The binder covers a largely helical surface of an anti-sigma factor antagonist from Micromonosporaceae, where nonpolar side chains lie among polar and charged ones.

Target sequence: MDRGFGVERVVDADRIVVKVRGEIDLMTAGALRDELCDAVKQSPEVVVDLQGVGFLDSTGVRALFDAYRAANELGHRFYVTGAKQWVAKVLDVTGVGKLLAPPA

Starting antibody Fv: VH: EVQLVQSGAEVKKPGSSVKVSCKASGGSSDDYVYSWVRQAPGQGLEWMGGIISFYGRTNYAQKFQGRVTITADESTSTAYMELSSLRSEDTAVYYCARTGILNESPAIWGQGTLVTVSS VL: NFMLTQPHSVSESPGKTVTISCTRSSGSIEINPVYWYQQRPGSAPTTVIYRDDPRSSGVPDRFSGSIDSSSNSASLTISGLKTEDEADYYCQSIGGTVTNLVFGGGTKLTVL

Folding the sequences together gives this model.
Amino acid sequence: MDRGFGVERVVDADRIVVKVRGEIDLMTAGALRDELCDAVKQSPEVVVDLQGVGFLDSTGVRALFDAYRAANELGHRFYVTGAKQWVAKVLDVTGVGKLLAPPA
Amino acid sequence: EVQLVQSGAEVKKPGSSVKVSCKASGGSSDDYVYSWVRQAPGQGLEWMGGIISFYGRTNYAQKFQGRVTITADESTSTAYMELSSLRSEDTAVYYCARTGILNESPAIWGQGTLVTVSS
Amino acid sequence: NFMLTQPHSVSESPGKTVTISCTRSSGSIEINPVYWYQQRPGSAPTTVIYRDDPRSSGVPDRFSGSIDSSSNSASLTISGLKTEDEADYYCQSIGGTVTNLVFGGGTKLTVL
Repeated sequence: MDRGFGVERVVDADRIVVKVRGEIDLMTAGALRDELCDAVKQSPEVVVDLQGVGFLDSTGVRALFDAYRAANELGHRFYVTGAKQWVAKVLDVTGVGKLLAPPA
Repeated sequence: EVQLVQSGAEVKKPGSSVKVSCKASGGSSDDYVYSWVRQAPGQGLEWMGGIISFYGRTNYAQKFQGRVTITADESTSTAYMELSSLRSEDTAVYYCARTGILNESPAIWGQGTLVTVSS
Repeated sequence: NFMLTQPHSVSESPGKTVTISCTRSSGSIEINPVYWYQQRPGSAPTTVIYRDDPRSSGVPDRFSGSIDSSSNSASLTISGLKTEDEADYYCQSIGGTVTNLVFGGGTKLTVL
């Protein structure tokens, strides 16, 4: 698929950084959710780097929220960084961006 | 094809409460915004509030703040609107409507629920 | 914190074209999606246009939506008017989040 969707996991000290690129939509949101939920189980802190993401739809918002909920049930930290343009707007208008903001 | 089916008409006395249900049939209920909109006789559409179903985030029109409660039950694909301290001017048809959270699909409307408030 | 202003009524003859305007008082109409609803007497509203231009399934091609950024307005255009198009039409946009809807006052279309 030339949409460029990809996920890279980087272990950084006591956290996992998941770098995502391409488009998060109906075709890719399930794979993303599975990757994030797995990372959440394996680390007390998971950071999702959205710098490489150019598109996010409702299925992608749900995938991020599901991973957040899974982390909360385990007492783990889960947040996103690097959202730009359209992706930042989606997170803002849904209100999910505040939920997924980095800790102070 | 998804349909929104609302609970039946109700006749209420002033000072009481009403709770209207809105069930999505024939499809999934997740990833949606449910909105409640009422229409008094001869009047336009008046937004009351809305909820994001999976997140539970609500927003209410200031006019109804403190009197309206909107909830959603994702397991039954049903949204609810409860309006308290009813008065005669609350007589209206109450509609639910559902959209995707990013407006990626047309809004689907329920058939409406007539609530009559009279002594 | 904003209003959507529509004409109270419009009328036109069968076969002609009518345009119903919807002007947003503040904030960009271009950035916030506009829906158009049709409501016949005694019936629930139905969606005709969503996200400014796309038609709902089953809506004839003679219905179209457009945005004019310079006047901060949206328009619903109905060509080839039929008597069955006689209805109330409402525009709707969002007020910052997707759970905060704002409706126009509605326009009664009469087909003479």

HC and LC mark the binder's heavy and light chains, each numbered sequentially. All structures and effects on binding come from a computer model rather than from measurement.

What happens with aspartate in place of HC Phe54 and arginine in place of HC Tyr55? Both CDR-H2 rings touch target Phe65. The first also meets target Arg62, while the second reaches target Val96 and Leu99 and hydrogen-bonds to the Gly95 backbone.

Result: This step is predicted to be damaging, and no reliable pose emerges. Two charges may suit this mostly nonpolar patch poorly.

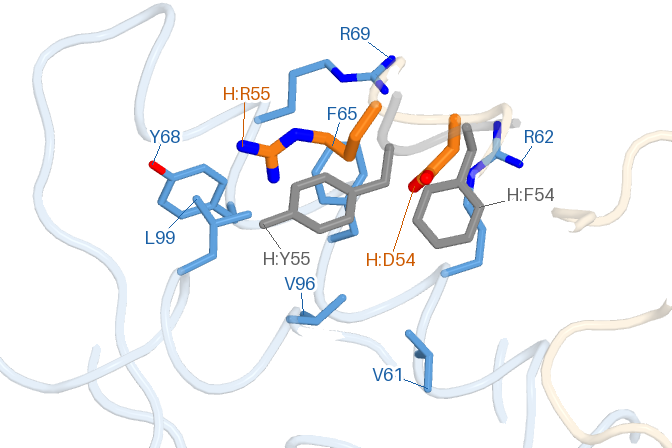
HC Phe54Asp and Tyr55Arg are overlaid on the earlier pose near target Arg62 and Phe65, with old side chains gray, new ones orange and target residues blue. Here and below, any dashes link polar atoms that lie close in one sampled model; the text follows the consensus of the predictions, so the two can differ.

What about serine in place of HC Tyr55, with glutamate in place of LC Ile31, a CDR-L1 residue grazing target Lys89?

Result: The pair is predicted to be tolerated, leaving the starting design as the current lead. Serine keeps only the target Phe65 contact, and glutamate makes a backbone hydrogen bond with target Lys89. The ring may be dispensable, or the swaps may offset each other.

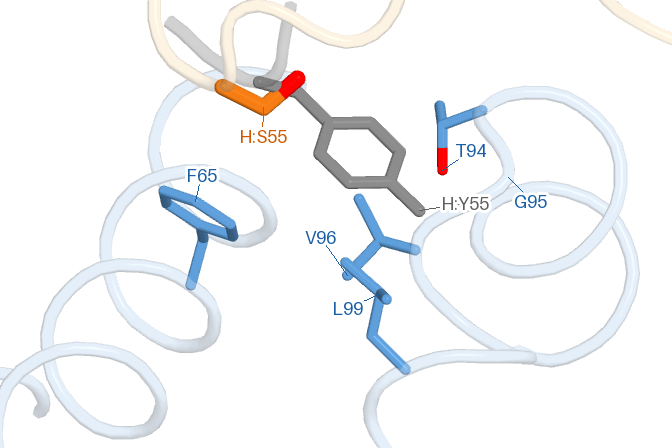
HC Tyr55Ser appears beside target Phe65, Val96 and Leu99.

How does glycine in place of HC Tyr55 fare alongside tyrosine in place of LC Gly96, which brushes target Val93 from CDR-L3?

Result: A damaging effect is predicted, without a dependable pose. Glycine might loosen its loop, or tyrosine might crowd the interface.

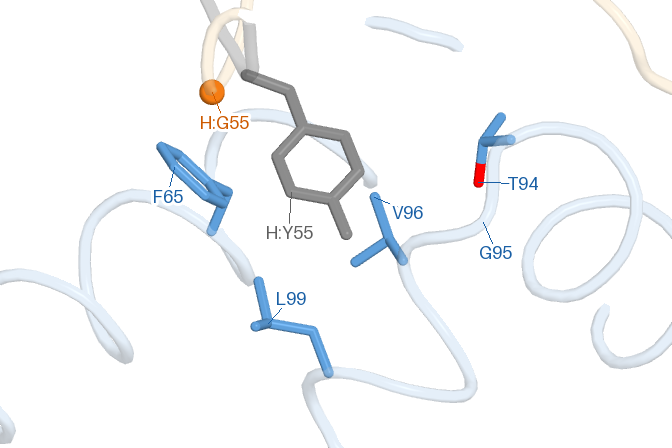
HC Tyr55Gly is overlaid on the earlier pose near target Phe65 and Val96.

What follows from tryptophan in place of both HC Asp30 and HC Asp31 in CDR-H1? The former skims target Arg62; the latter forms a salt bridge with it and touches target Ser58.

Result: These swaps are predicted to be damaging. The binder's placement is uncertain, but two large rings may be too bulky here.

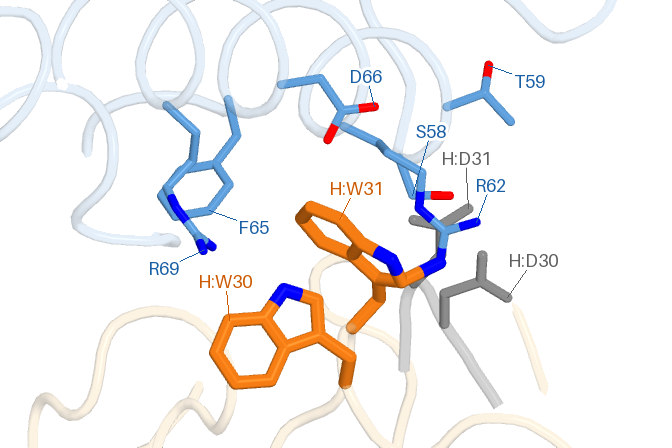
HC Asp30Trp and Asp31Trp appear with target Ser58 and Arg62.

What comes of glutamine in place of HC Phe54, with serine in place of HC Ile101, which rests against target Thr94 from CDR-H3?

Result: The step is predicted to be damaging and yields no trustworthy pose. Both swaps remove nonpolar surface, a plausible cost.

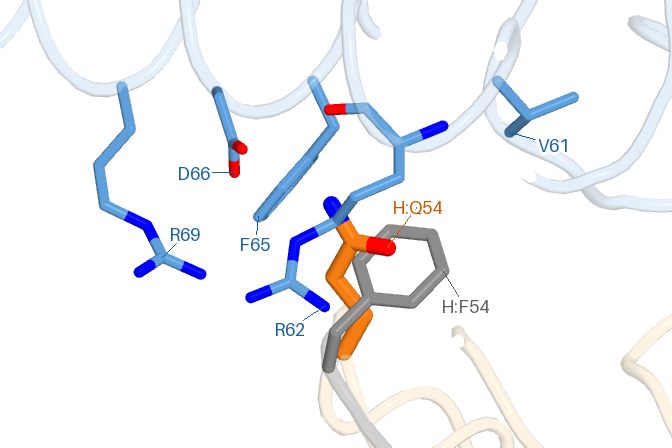
HC Phe54Gln is overlaid on the earlier pose near target Val61, Arg62 and Phe65.

And leucine in place of HC Ile52, another neighbor of target Thr94, with glycine in place of HC Phe54?

Result: This combination is predicted to be damaging, with the pose unresolved. Losing the ring may leave a gap, though leucine could also contribute.

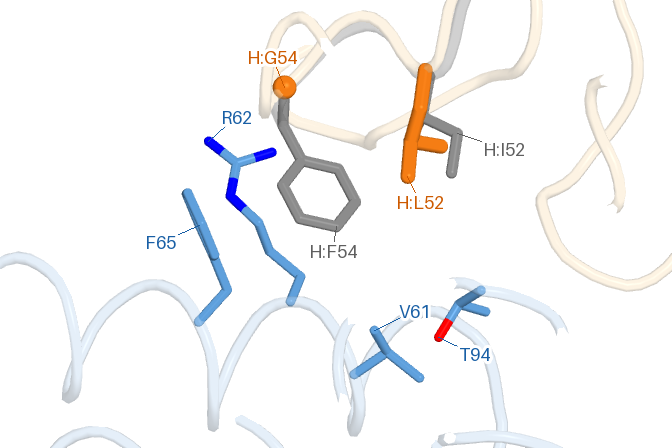
HC Ile52Leu and Phe54Gly are overlaid on the earlier pose near target Phe65 and Thr94.

What does alanine in place of HC Tyr55 do alongside leucine in place of LC Thr97, which scarcely reaches target Val93?

Result: The pair is predicted to be advantageous and becomes the current lead. Alanine still touches target Phe65, leucine packs against target Val93, and HC Arg57 now meets target Leu99. Better nonpolar packing may explain the gain, although neither swap is tested alone.

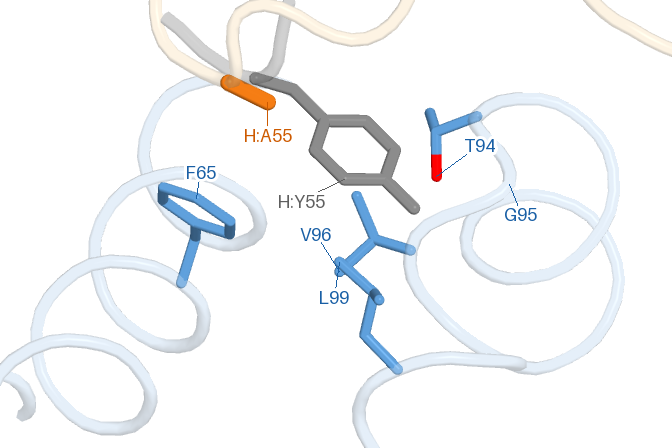
HC Tyr55Ala appears with target Phe65, Val96 and Leu99.

What about arginine in place of HC Phe54 and methionine in place of LC Val98? The phenylalanine now touches target Val61, Arg62 and Phe65, with a backbone hydrogen bond to Arg69. The valine lies against target Val93, their backbones hydrogen-bonded.

Result: The predicted effect is severely damaging, and no pose is convincing. Target Arg62 might repel the arginine, or methionine might disturb the backbone pairing.

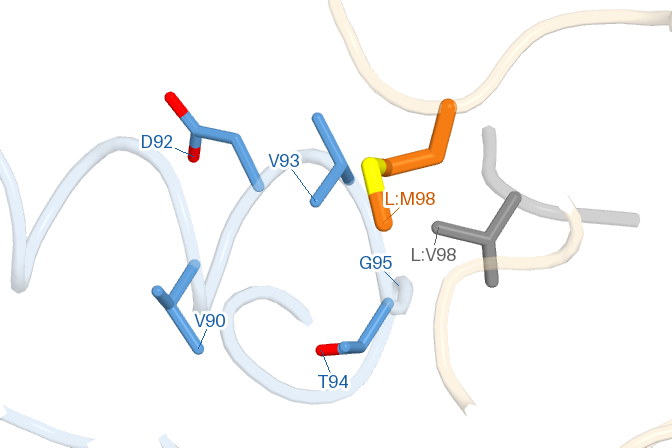
LC Val98Met is overlaid on the earlier pose near target Val93 and Thr94.

How does the current lead respond to leucine in place of HC Asp30, now salt-bridged to target Arg62, and valine in place of HC Ala55, which touches target Phe65?

Result: The step is predicted to be tolerated but is not carried forward. Valine retains its predecessor's contact, while leucine finds no stable partner. HC Asp31 gains a backbone hydrogen bond to target Ser58, and HC Ile101 gains packing on target Ser58 and Val61. However, HC Arg57 leaves target Leu99 and HC Leu102 leaves target Asp57, so gains and losses may cancel.

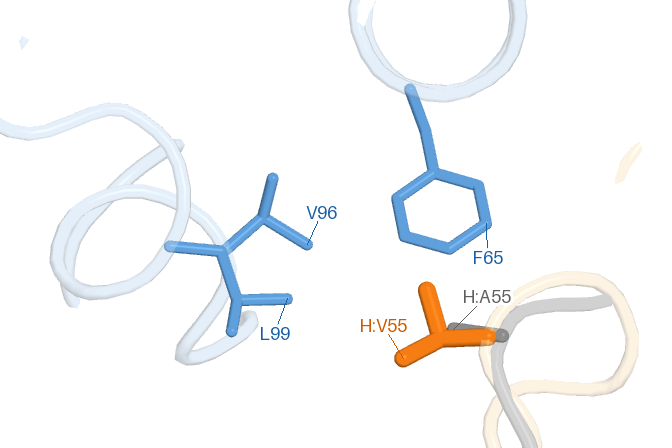
HC Ala55Val appears beside target Phe65.

What happens with serine in place of LC Asn32, which hydrogen-bonds to target Lys89, plus methionine in place of LC Val98?

Result: Together they are predicted to be highly damaging, leaving no reliable pose. Methionine has now featured in two large setbacks, which suggests a poor fit without isolating it.

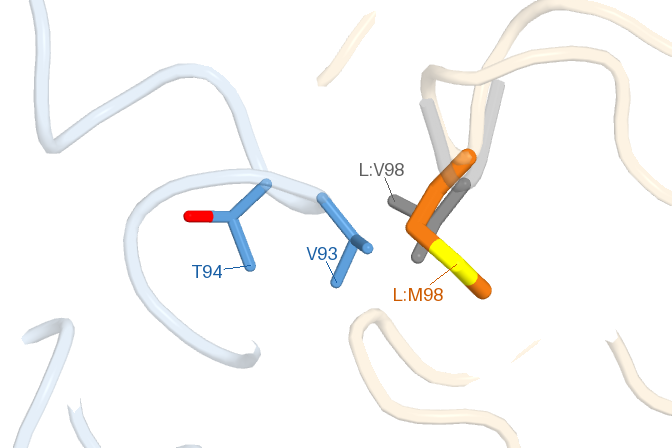
LC Val98Met appears with target Val93 and Thr94.

What about serine in place of HC Asp30, the partner of target Arg62, and isoleucine in place of HC Arg57, which contacts target Leu99 from CDR-H2?

Result: Predicted to be strongly advantageous, both swaps enter the current lead. Serine makes no lasting target contact, while isoleucine covers target Val96 as well as Leu99. A branched hydrocarbon probably suits this patch better than a charge, though serine may share the credit.

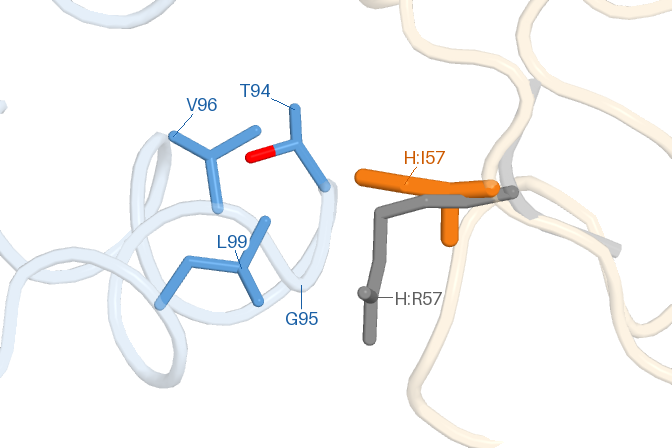
HC Arg57Ile appears beside target Val96 and Leu99.

What follows from glutamate in place of HC Phe54, still against target Val61, Arg62 and Phe65, and tyrosine in place of LC Asn32, still bonded to target Lys89?

Result: A severely damaging effect is predicted. With no credible pose, contacts cannot explain it, though the missing phenylalanine is again a suspect.

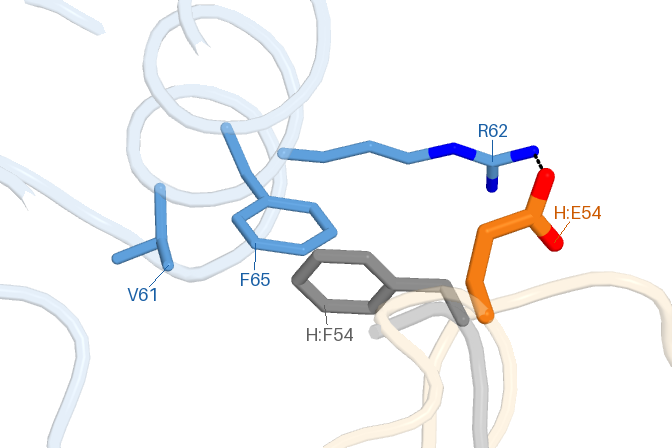
HC Phe54Glu appears with target Val61, Arg62 and Phe65.

How does arginine fare in place of both HC Phe54 and HC Leu102, a CDR-H3 residue lying against target Asp57 and Val90?

Result: This step is predicted to be damaging, and the binder sits differently. HC Arg54 has no consistent partner, while HC Arg102 touches target Leu74 and hydrogen-bonds to the target Glu73 backbone. Losing two nonpolar anchors may disfavor the original site.

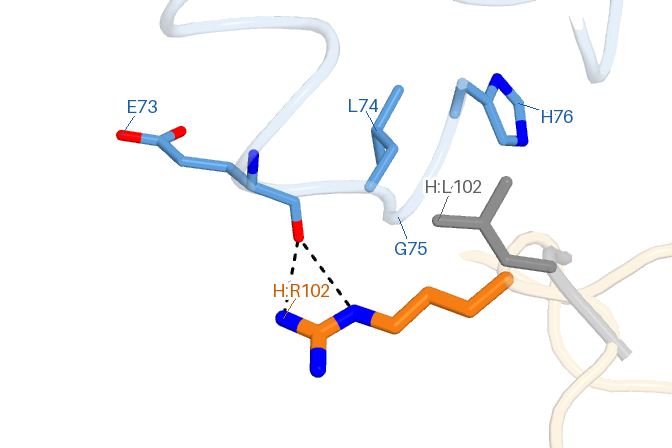
HC Leu102Arg appears near target Glu73 and Leu74, with the old binder overlaid on the variant's pose.

At those same positions, what about aspartate in place of HC Phe54 and tyrosine in place of HC Leu102?

Result: The pair is predicted to be very damaging. In an altered pose, aspartate forms a salt bridge with target Lys41 and tyrosine meets target Leu74. These contacts apparently cannot replace the original packing.

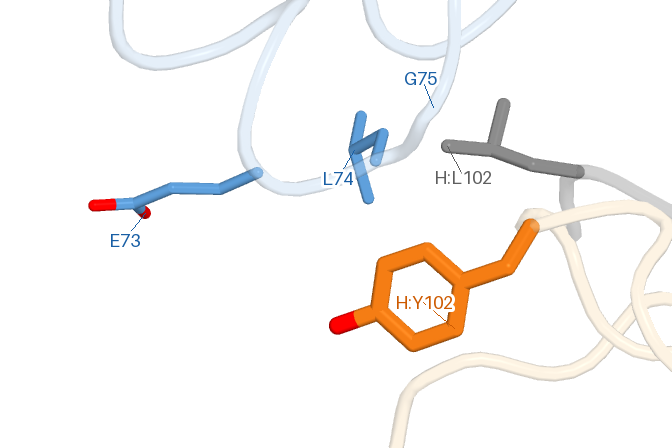
HC Leu102Tyr appears near target Glu73 and Leu74, with the old binder overlaid on the variant's pose.

What comes of threonine in place of HC Asp31, salt-bridged to target Arg62, and glutamate in place of LC Ile31, which now has a backbone hydrogen bond to target Lys89?

Result: The swaps are predicted to be advantageous together, and both are kept. Threonine hydrogen-bonds to target Ser58 and packs against it and Arg62; glutamate preserves the backbone bond. HC Leu102 and HC Glu104 also gain contacts with target Ser58, and HC Ile101 with target Val61, while LC Asn32 loses its bond to target Lys89. A closer fit around target Ser58 may outweigh the lost bonds.

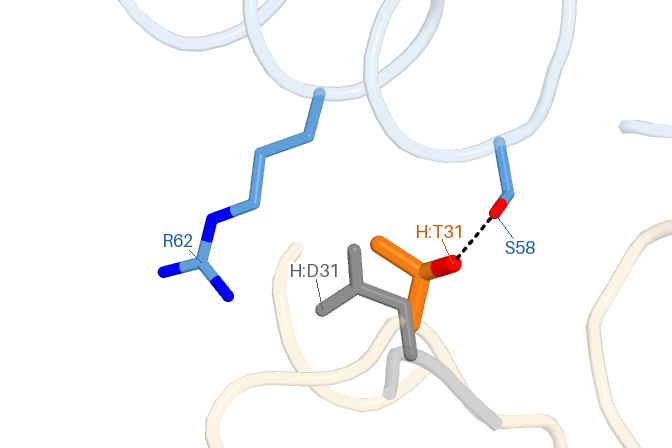
HC Asp31Thr appears beside target Ser58 and Arg62.

This design is the best overall, and its combined swaps are predicted to be strongly advantageous relative to the start: VH: EVQLVQSGAEVKKPGSSVKVSCKASGGSSSTYVYSWVRQAPGQGLEWMGGIISFAGITNYAQKFQGRVTITADESTSTAYMELSSLRSEDTAVYYCARTGILNESPAIWGQGTLVTVSS VL: NFMLTQPHSVSESPGKTVTISCTRSSGSIEENPVYWYQQRPGSAPTTVIYRDDPRSSGVPDRFSGSIDSSSNSASLTISGLKTEDEADYYCQSIGGLVTNLVFGGGTKLTVL

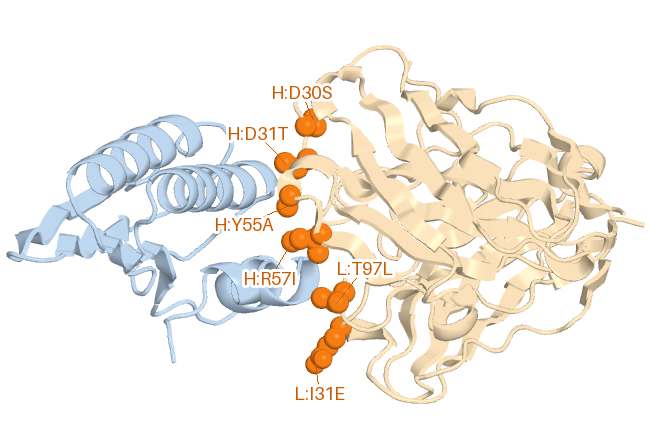
The whole final complex shows the target in pale blue, the binder in pale orange and side chains that differ from the start as orange spheres.

The predictions favor nonpolar coverage of this target: HC Phe54 on target Val61, Arg62 and Phe65, HC Ile57 on target Val96 and Leu99, and LC Leu97 and Val98 on target Val93. HC Ile52, Ile101 and Leu102 extend that packing, while a small side chain suffices at HC position 55.

The favored polar contacts are hydrogen bonds from HC Thr31 and Glu104 to target Ser58, a salt bridge from framework HC Glu74 to target Arg62, and backbone bonds to target Lys89 and Val93.

Although every swap comes paired with another, the predictions argue against replacing HC Phe54 with glycine or a polar or charged residue, putting tryptophans at HC positions 30 and 31, placing methionine at LC position 98, or exchanging HC Leu102 for arginine or tyrosine.